# Designing a minibinder against a Photorhabdus immunity 52 family protein

This site asks a binder to solve two chemical problems at once: satisfying the backbone hydrogen bonds of the target's β-strands, and covering the hydrophobic side chains between strand and helix while accommodating nearby charges. The target is an immunity 52 family protein from Photorhabdus, possibly just one domain of it. All structures and binding effects here are model predictions, not experimental findings.

Target sequence: MNYRRDRLGQTQIDFHISIEENEFQLSRLINFINFLISTHSAPYIMVENNAYRIKRKHIFPDRLSAGWMLYLPIEIDPILVPIAEEIISISDKNDKKGSLIITTKDIFDIENQEHINKANNIEICLRDLQILPLMTEL

Starting binder, 71 residues: RLIYRLYVFQRDYDPDGDLNTVTLRYDPAAGRLTATFENSRGRHENSGDGVDFVPLPSDDPNIQRYRATLR

Here is the predicted structure of the unmutated complex.
């Protein structure tokens, strides 16, 4: 089944990102995310370790997940998601402000239970605020 | 070396009814990544530095896949 037909009106870009631990700078990842957002109209972005969703570490199987970072094309007051380590306002190609929700400024590790717990709590918080979309809504 | 996944989802159609496409092009000689957003109303192009990437095979025409190394 083609993803577009099931989701109607959506395309996807899937990056397999290699990170060299000894050279990693969080700012470079954020700059790359900025670049992608500035070229898209109201995008959604999920950033995860290679297995966060596949190993079912996320809370809601049918929704987007927080993982390491989650971008939603809506403005979010950081006080509403206090568990997030940071929320960065980033504008898309049309100057619409969205929110990059960051679980941790460390390298995200699915074997680190504190990282997993934090990502899970962000997902629950966003769902309770009714701003965590279903994959079918994208 | 650690491997991560980054997924970008965007609606195919904007509120004005045109099909939206985004394509990525990397120039290794310049070290420059270019992204092009296009629909029938126009074309928008943006460029950035510091990302090497290589297209990967995809069986789904709605999914573009890449391997990238952040520097």

The binder's first and sixth strands pair with the target segment around I13 to H16, and its middle strands face the helix bearing target F32, F35 and L36. Each round makes one binder mutation in the parent sequence, meaning the best design so far, and is judged against it.

## The paired strands

Round 1 makes Q10->E, which the calculation strongly disfavors. In the first strand, glutamate keeps glutamine's hydrogen bonds to the backbone of target T11 and S41 and still touches target H40, though it stops packing against S41. With shape so similar, the likely cost is a negative charge partly shielded from water.

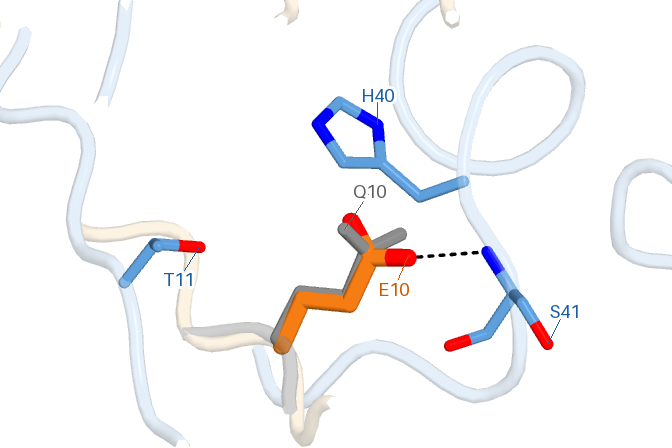
Q10->E beside target T11, H40 and S41, with the old side chain gray, the new one orange and target residues blue. Here and below, any dashes link polar atoms that lie close in one sampled model; only those that persist from model to model count as bonds in the text.

In round 2, Q64->F is expected to reduce affinity sharply. This sixth-strand glutamine pairs through its backbone with target Q12 and D14 and rests against target I13. The mutant yields no reliable bound structure, so a poor fit for the ring is only a guess.

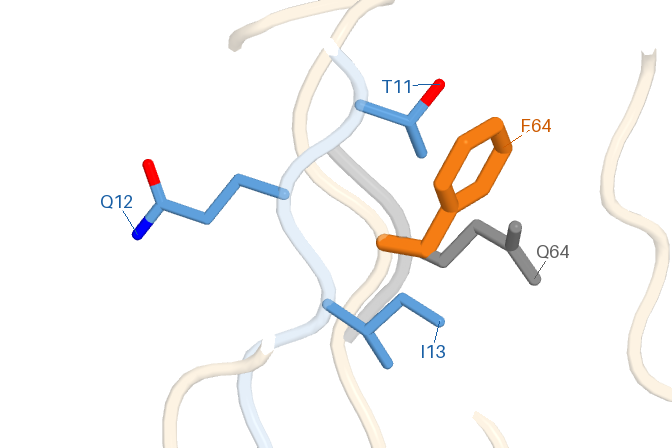
Q64->F near target T11, Q12 and I13.

## The second strand and nearby loops

Round 3, L24->F, is favored by the calculation. Leucine in the second strand touches target I13 and F15; phenylalanine keeps both and reaches L36 on the target helix. The ring probably fills this hydrophobic space more completely. F24 joins the parent sequence.

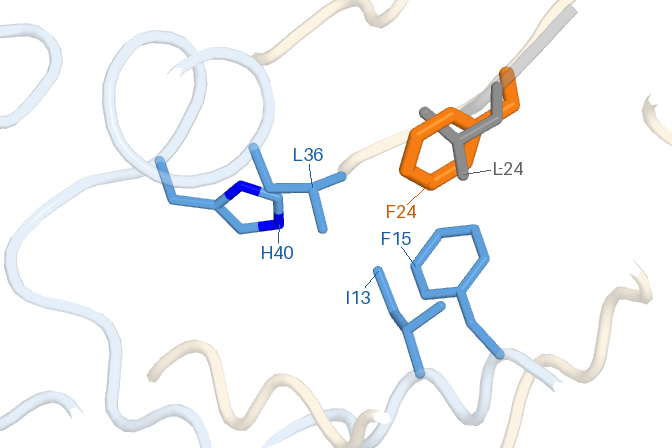
L24->F among target I13, F15, L36 and H40.

D60->Q, in round 4, leaves predicted affinity about the same. Neither side chain at this loop position holds a lasting target contact, so removing the charge seems unimportant. D60 stays.

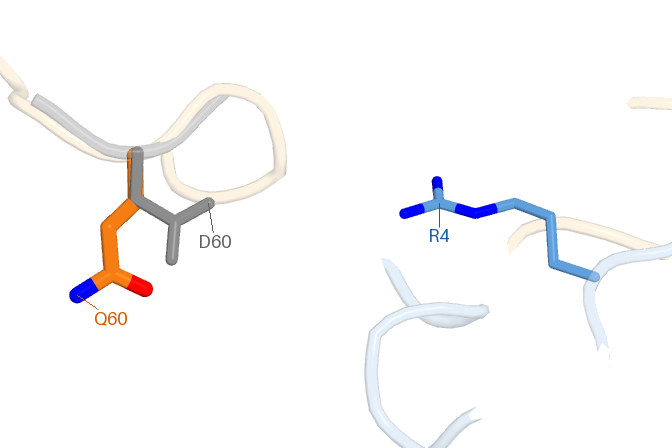
D60->Q near target R4.

Round 5 tries F24->K, and the calculation disfavors it heavily. The packing against target I13, F15 and L36 disappears, and binder D12 loses hydrogen bonds to target T11. A charged amine presumably cannot settle into the greasy space that suits the ring.

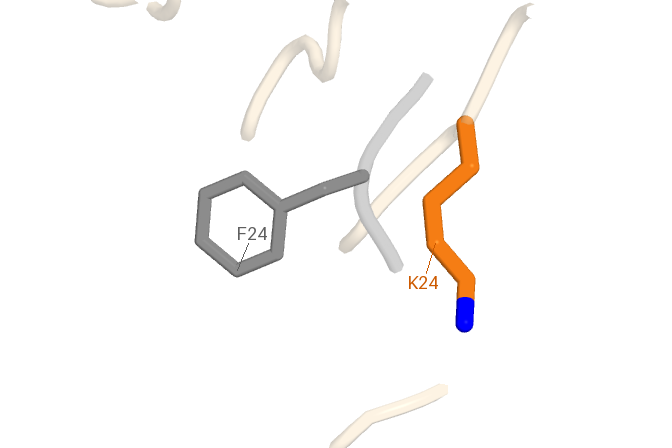
F24->K, with the old binder overlaid on the new pose and no target residue close enough to draw.

## Around target I13 and H40

For Q10->Y in round 6, the calculation shows no real preference. Tyrosine keeps the backbone pairing with target T11 and contact with H40, but exchanges the hydrogen bond and packing at target S41 for packing on T11 and I13. The trade appears even, and Q10 stays.

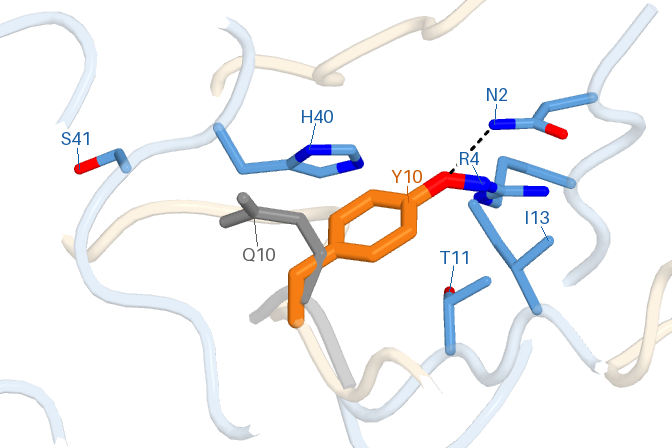
Q10->Y with target T11, I13, H40 and S41.

Round 7 brings V22->I, which is expected to enhance affinity. Valine in the second strand touches only target H40, while isoleucine also reaches target I13. The extra carbon likely improves packing while preserving a β-branched shape that suits a strand. I22 is carried forward.

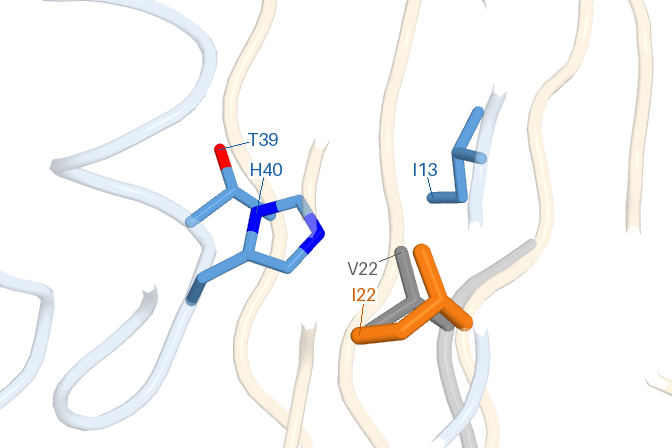
V22->I beside target I13, T39 and H40.

Q10->H makes little predicted difference in round 8. Histidine gives up target S41, but hydrogen-bonds to the backbone of the target's own Q10 and packs there and against target T11 and I13, as well as H40. These contacts may offset the loss. The parent sequence is unchanged.

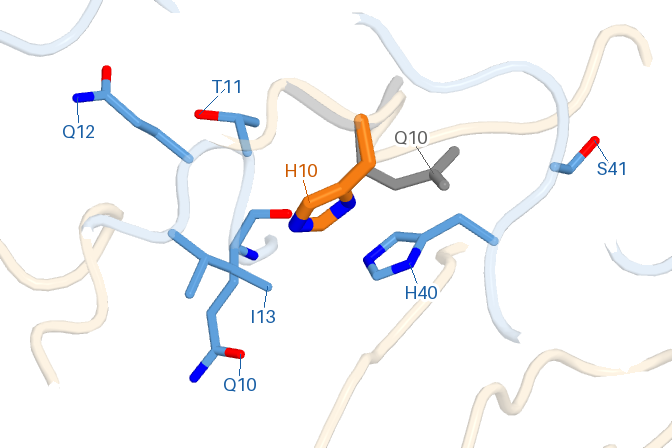
Q10->H among target Q10, T11, I13, H40 and S41.

## Along the first strand

The calculation disfavors R5->L in round 9. Arginine forms a salt bridge with target D14 and a hydrogen bond to target H16. Leucine keeps the backbone pairing with target E48 and packs against H16 and N50, but makes neither polar side-chain interaction, which probably explains the setback.

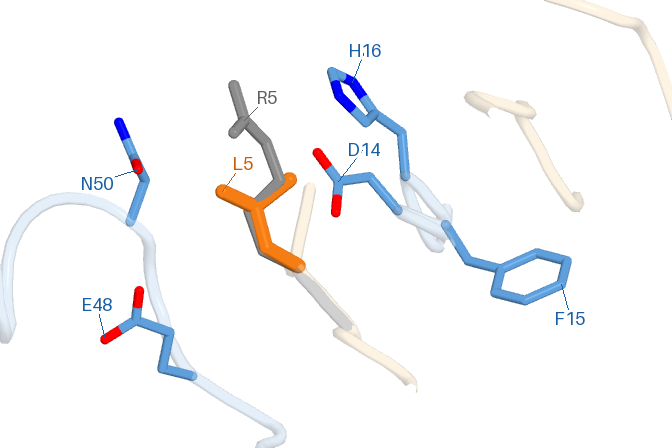
R5->L with target D14, H16, E48 and N50.

Round 10, R11->Y, is expected to reduce affinity. Arginine only grazes target G9, Q10 and L138, and tyrosine is just as loosely placed near target L8, G9 and Q10. Binder Y4 loses contact with target E48, but the local contacts offer no clear explanation.

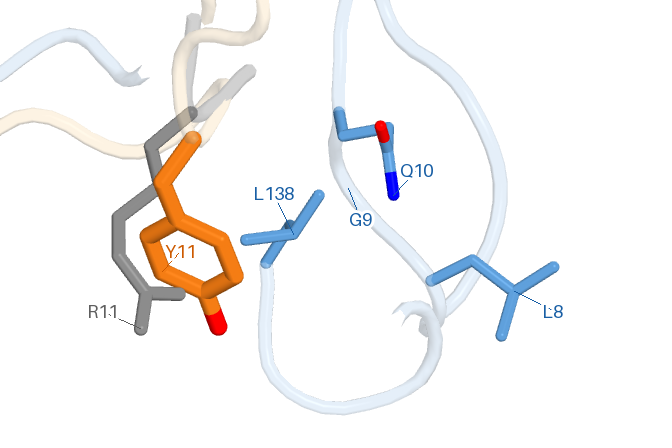
R11->Y near target L8, G9, Q10 and L138.

Round 11 repeats Q10->Y, now with I22 in the parent sequence, and the calculation disfavors it. Tyrosine again trades target S41 for packing on T11 and I13, and binder F37 also loses S41. Since I22 already reaches target I13, the ring may have less to add than before.

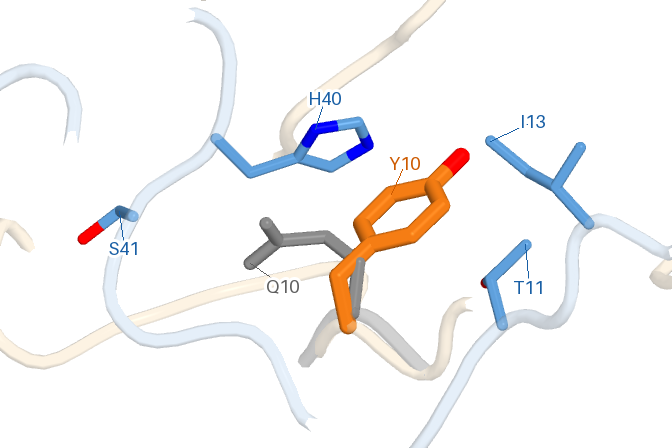
Q10->Y beside target T11, I13, H40 and S41.

## The edges of the interface

With H44->S in round 12, affinity is expected to fall. This fourth-strand histidine hydrogen-bonds to the backbone of target S38 and lies against target T39 and K93. Serine, apparently too short, merely brushes K93, and binder F37 loses its packing on target T39 and S41.

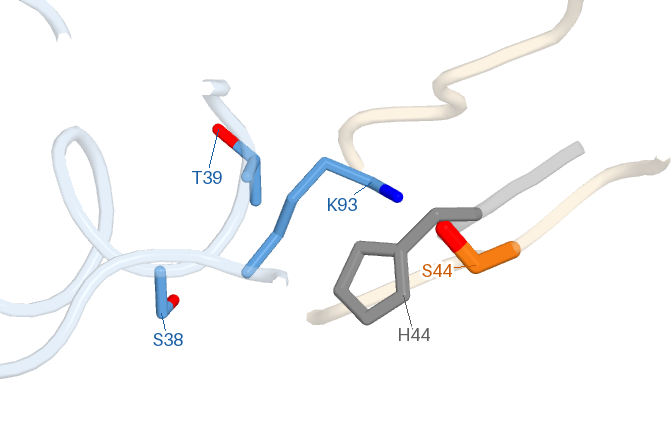
H44->S with target S38, T39 and K93.

L2->F, in round 13, is disfavored by the calculation. Leucine pairs through its backbone with target I19 and packs against target E21, whereas phenylalanine makes only glancing contacts. Binder R1 and I3 also lose target S18, suggesting that the ring unsettles the start of the strand.

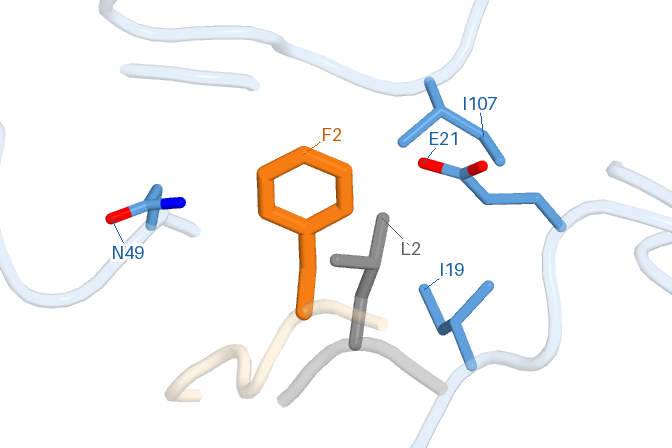
L2->F near target I19, E21, N49 and I107.

Round 14 makes S47->Q, and a large reduction in affinity is expected. Both side chains at this fourth-strand position hardly reach target F35, so the contacts do not account for the result.

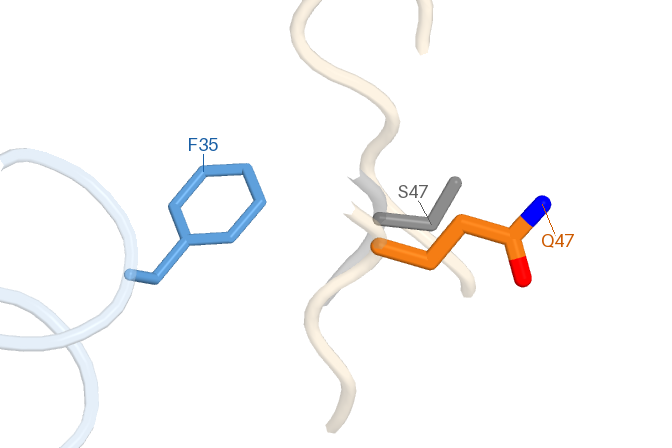
S47->Q near target F35.

The calculation is indifferent to D60->F in round 15. Unlike aspartate, the ring reaches target R5, but this peripheral contact seems to add little. D60 stays.

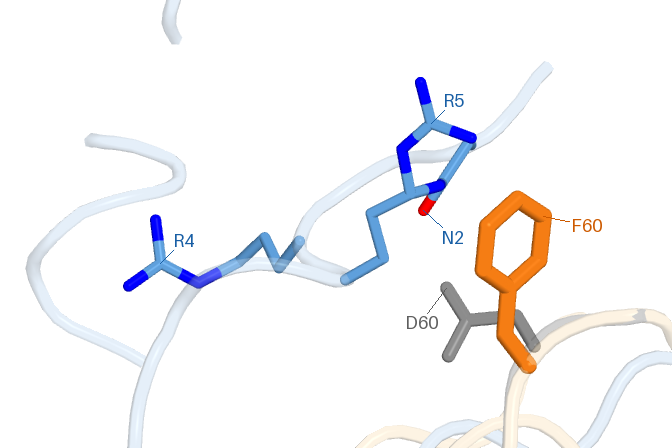
D60->F near target N2, R4 and R5.

## Target F32, F35 and the adjoining strands

In round 16, A68->V is expected to enhance affinity. Alanine in the sixth strand contributes only backbone pairing with target H16 and S18. Valine preserves it and adds packing against target F15, I17 and F32, likely filling a hydrophobic gap, although binder F53 loses target F15. V68 enters the parent sequence.

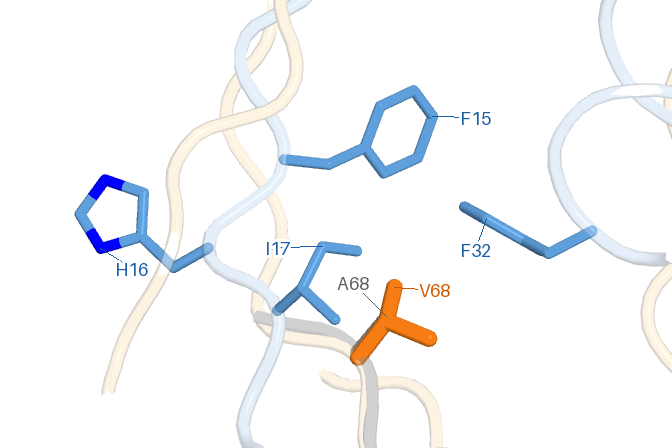
A68->V among target F15, H16, I17 and F32.

Round 17, L33->F, is strongly disfavored by the calculation. Leucine in the third strand rests on target F35, and phenylalanine adds target F32. However, binder V68 loses target I17 and binder F37 loses target S41, so the extra bulk may disturb the surrounding fit.

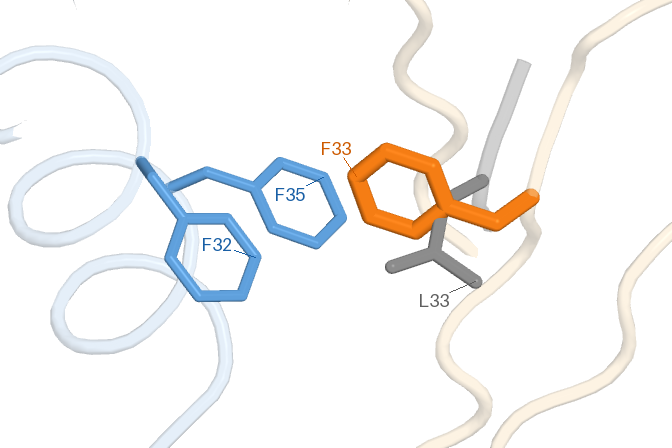
L33->F against target F32 and F35.

Y7->F leaves expected affinity essentially level in round 18. The first-strand ring still packs against target D14, M46 and E48, keeps its backbone pairing with M46, and adds target Y3. The hydroxyl appears dispensable, but without a gain Y7 stays.

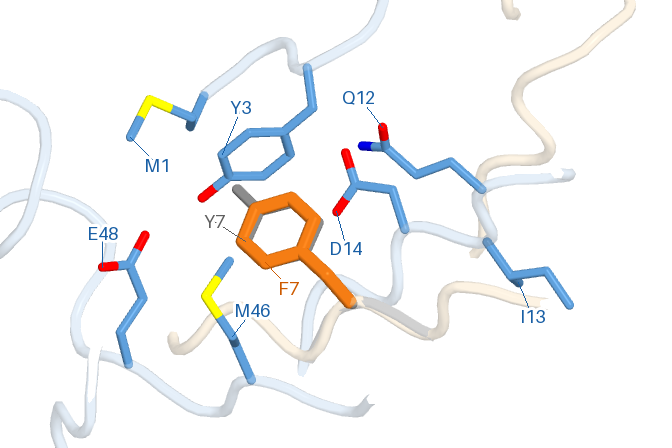
Y7->F with target Y3, D14, M46 and E48.

Round 19 tries L33->K, which is expected to reduce affinity greatly. Contact with target F35 vanishes, and binder D12 loses its backbone pairing with target G9. Together with the phenylalanine result, this suggests that the position needs a nonpolar side chain of moderate size.

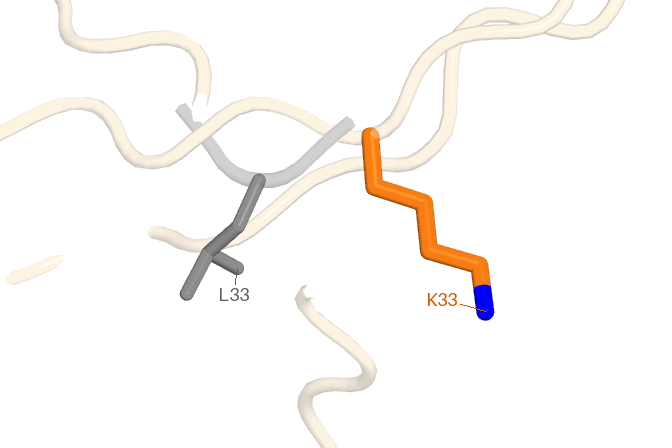
L33->K, with the old binder overlaid on the new pose and no target residue close enough to draw.

## What this target wants

The best design carries V22->I/L24->F/A68->V. The calculation strongly favors it over the starting binder and models its interface with confidence.

Final sequence: RLIYRLYVFQRDYDPDGDLNTITFRYDPAAGRLTATFENSRGRHENSGDGVDFVPLPSDDPNIQRYRVTLR

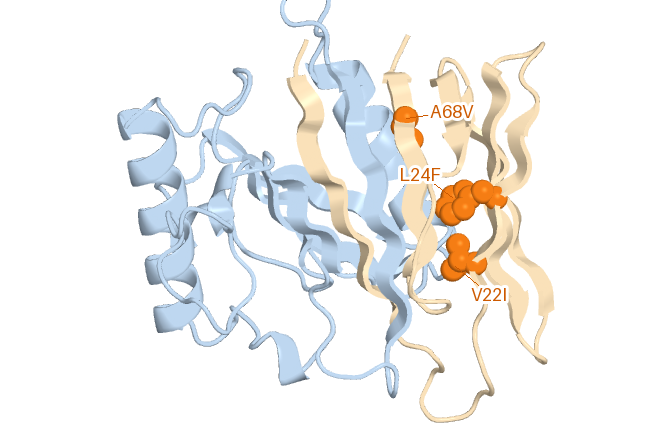
The final complex, with the target pale blue, the binder pale orange and the changed side chains as orange spheres.

The predictions favor preserving the backbone pairing of the first and sixth strands while filling the hydrophobic space beside them. On the binder, that means isoleucine at 22 against target I13 and H40, phenylalanine at 24 reaching target L36, and valine at 68 against target F15, I17 and F32. Binder Y4, L6, V8, F9, Y66 and L70 also pack against the target, though they remain untested.

Around that core, the predictions favor binder R5 for its salt bridge to target D14, H44 for its reach to target S38, and leucine at 2 and 33. Glutamine is the safest choice at binder position 10, with histidine about equal and tyrosine dependent on context. Binder R11, S47 and Q64 are best kept, for reasons that remain unclear, while position 7 accepts tyrosine or phenylalanine and position 60 tolerates both replacements tried.

Avoid lysine at binder positions 24 and 33, glutamate at 10, and phenylalanine at 2, 33 or 64. Added bulk is predicted to help where it fills a hydrophobic gap and leaves the surrounding fit largely intact.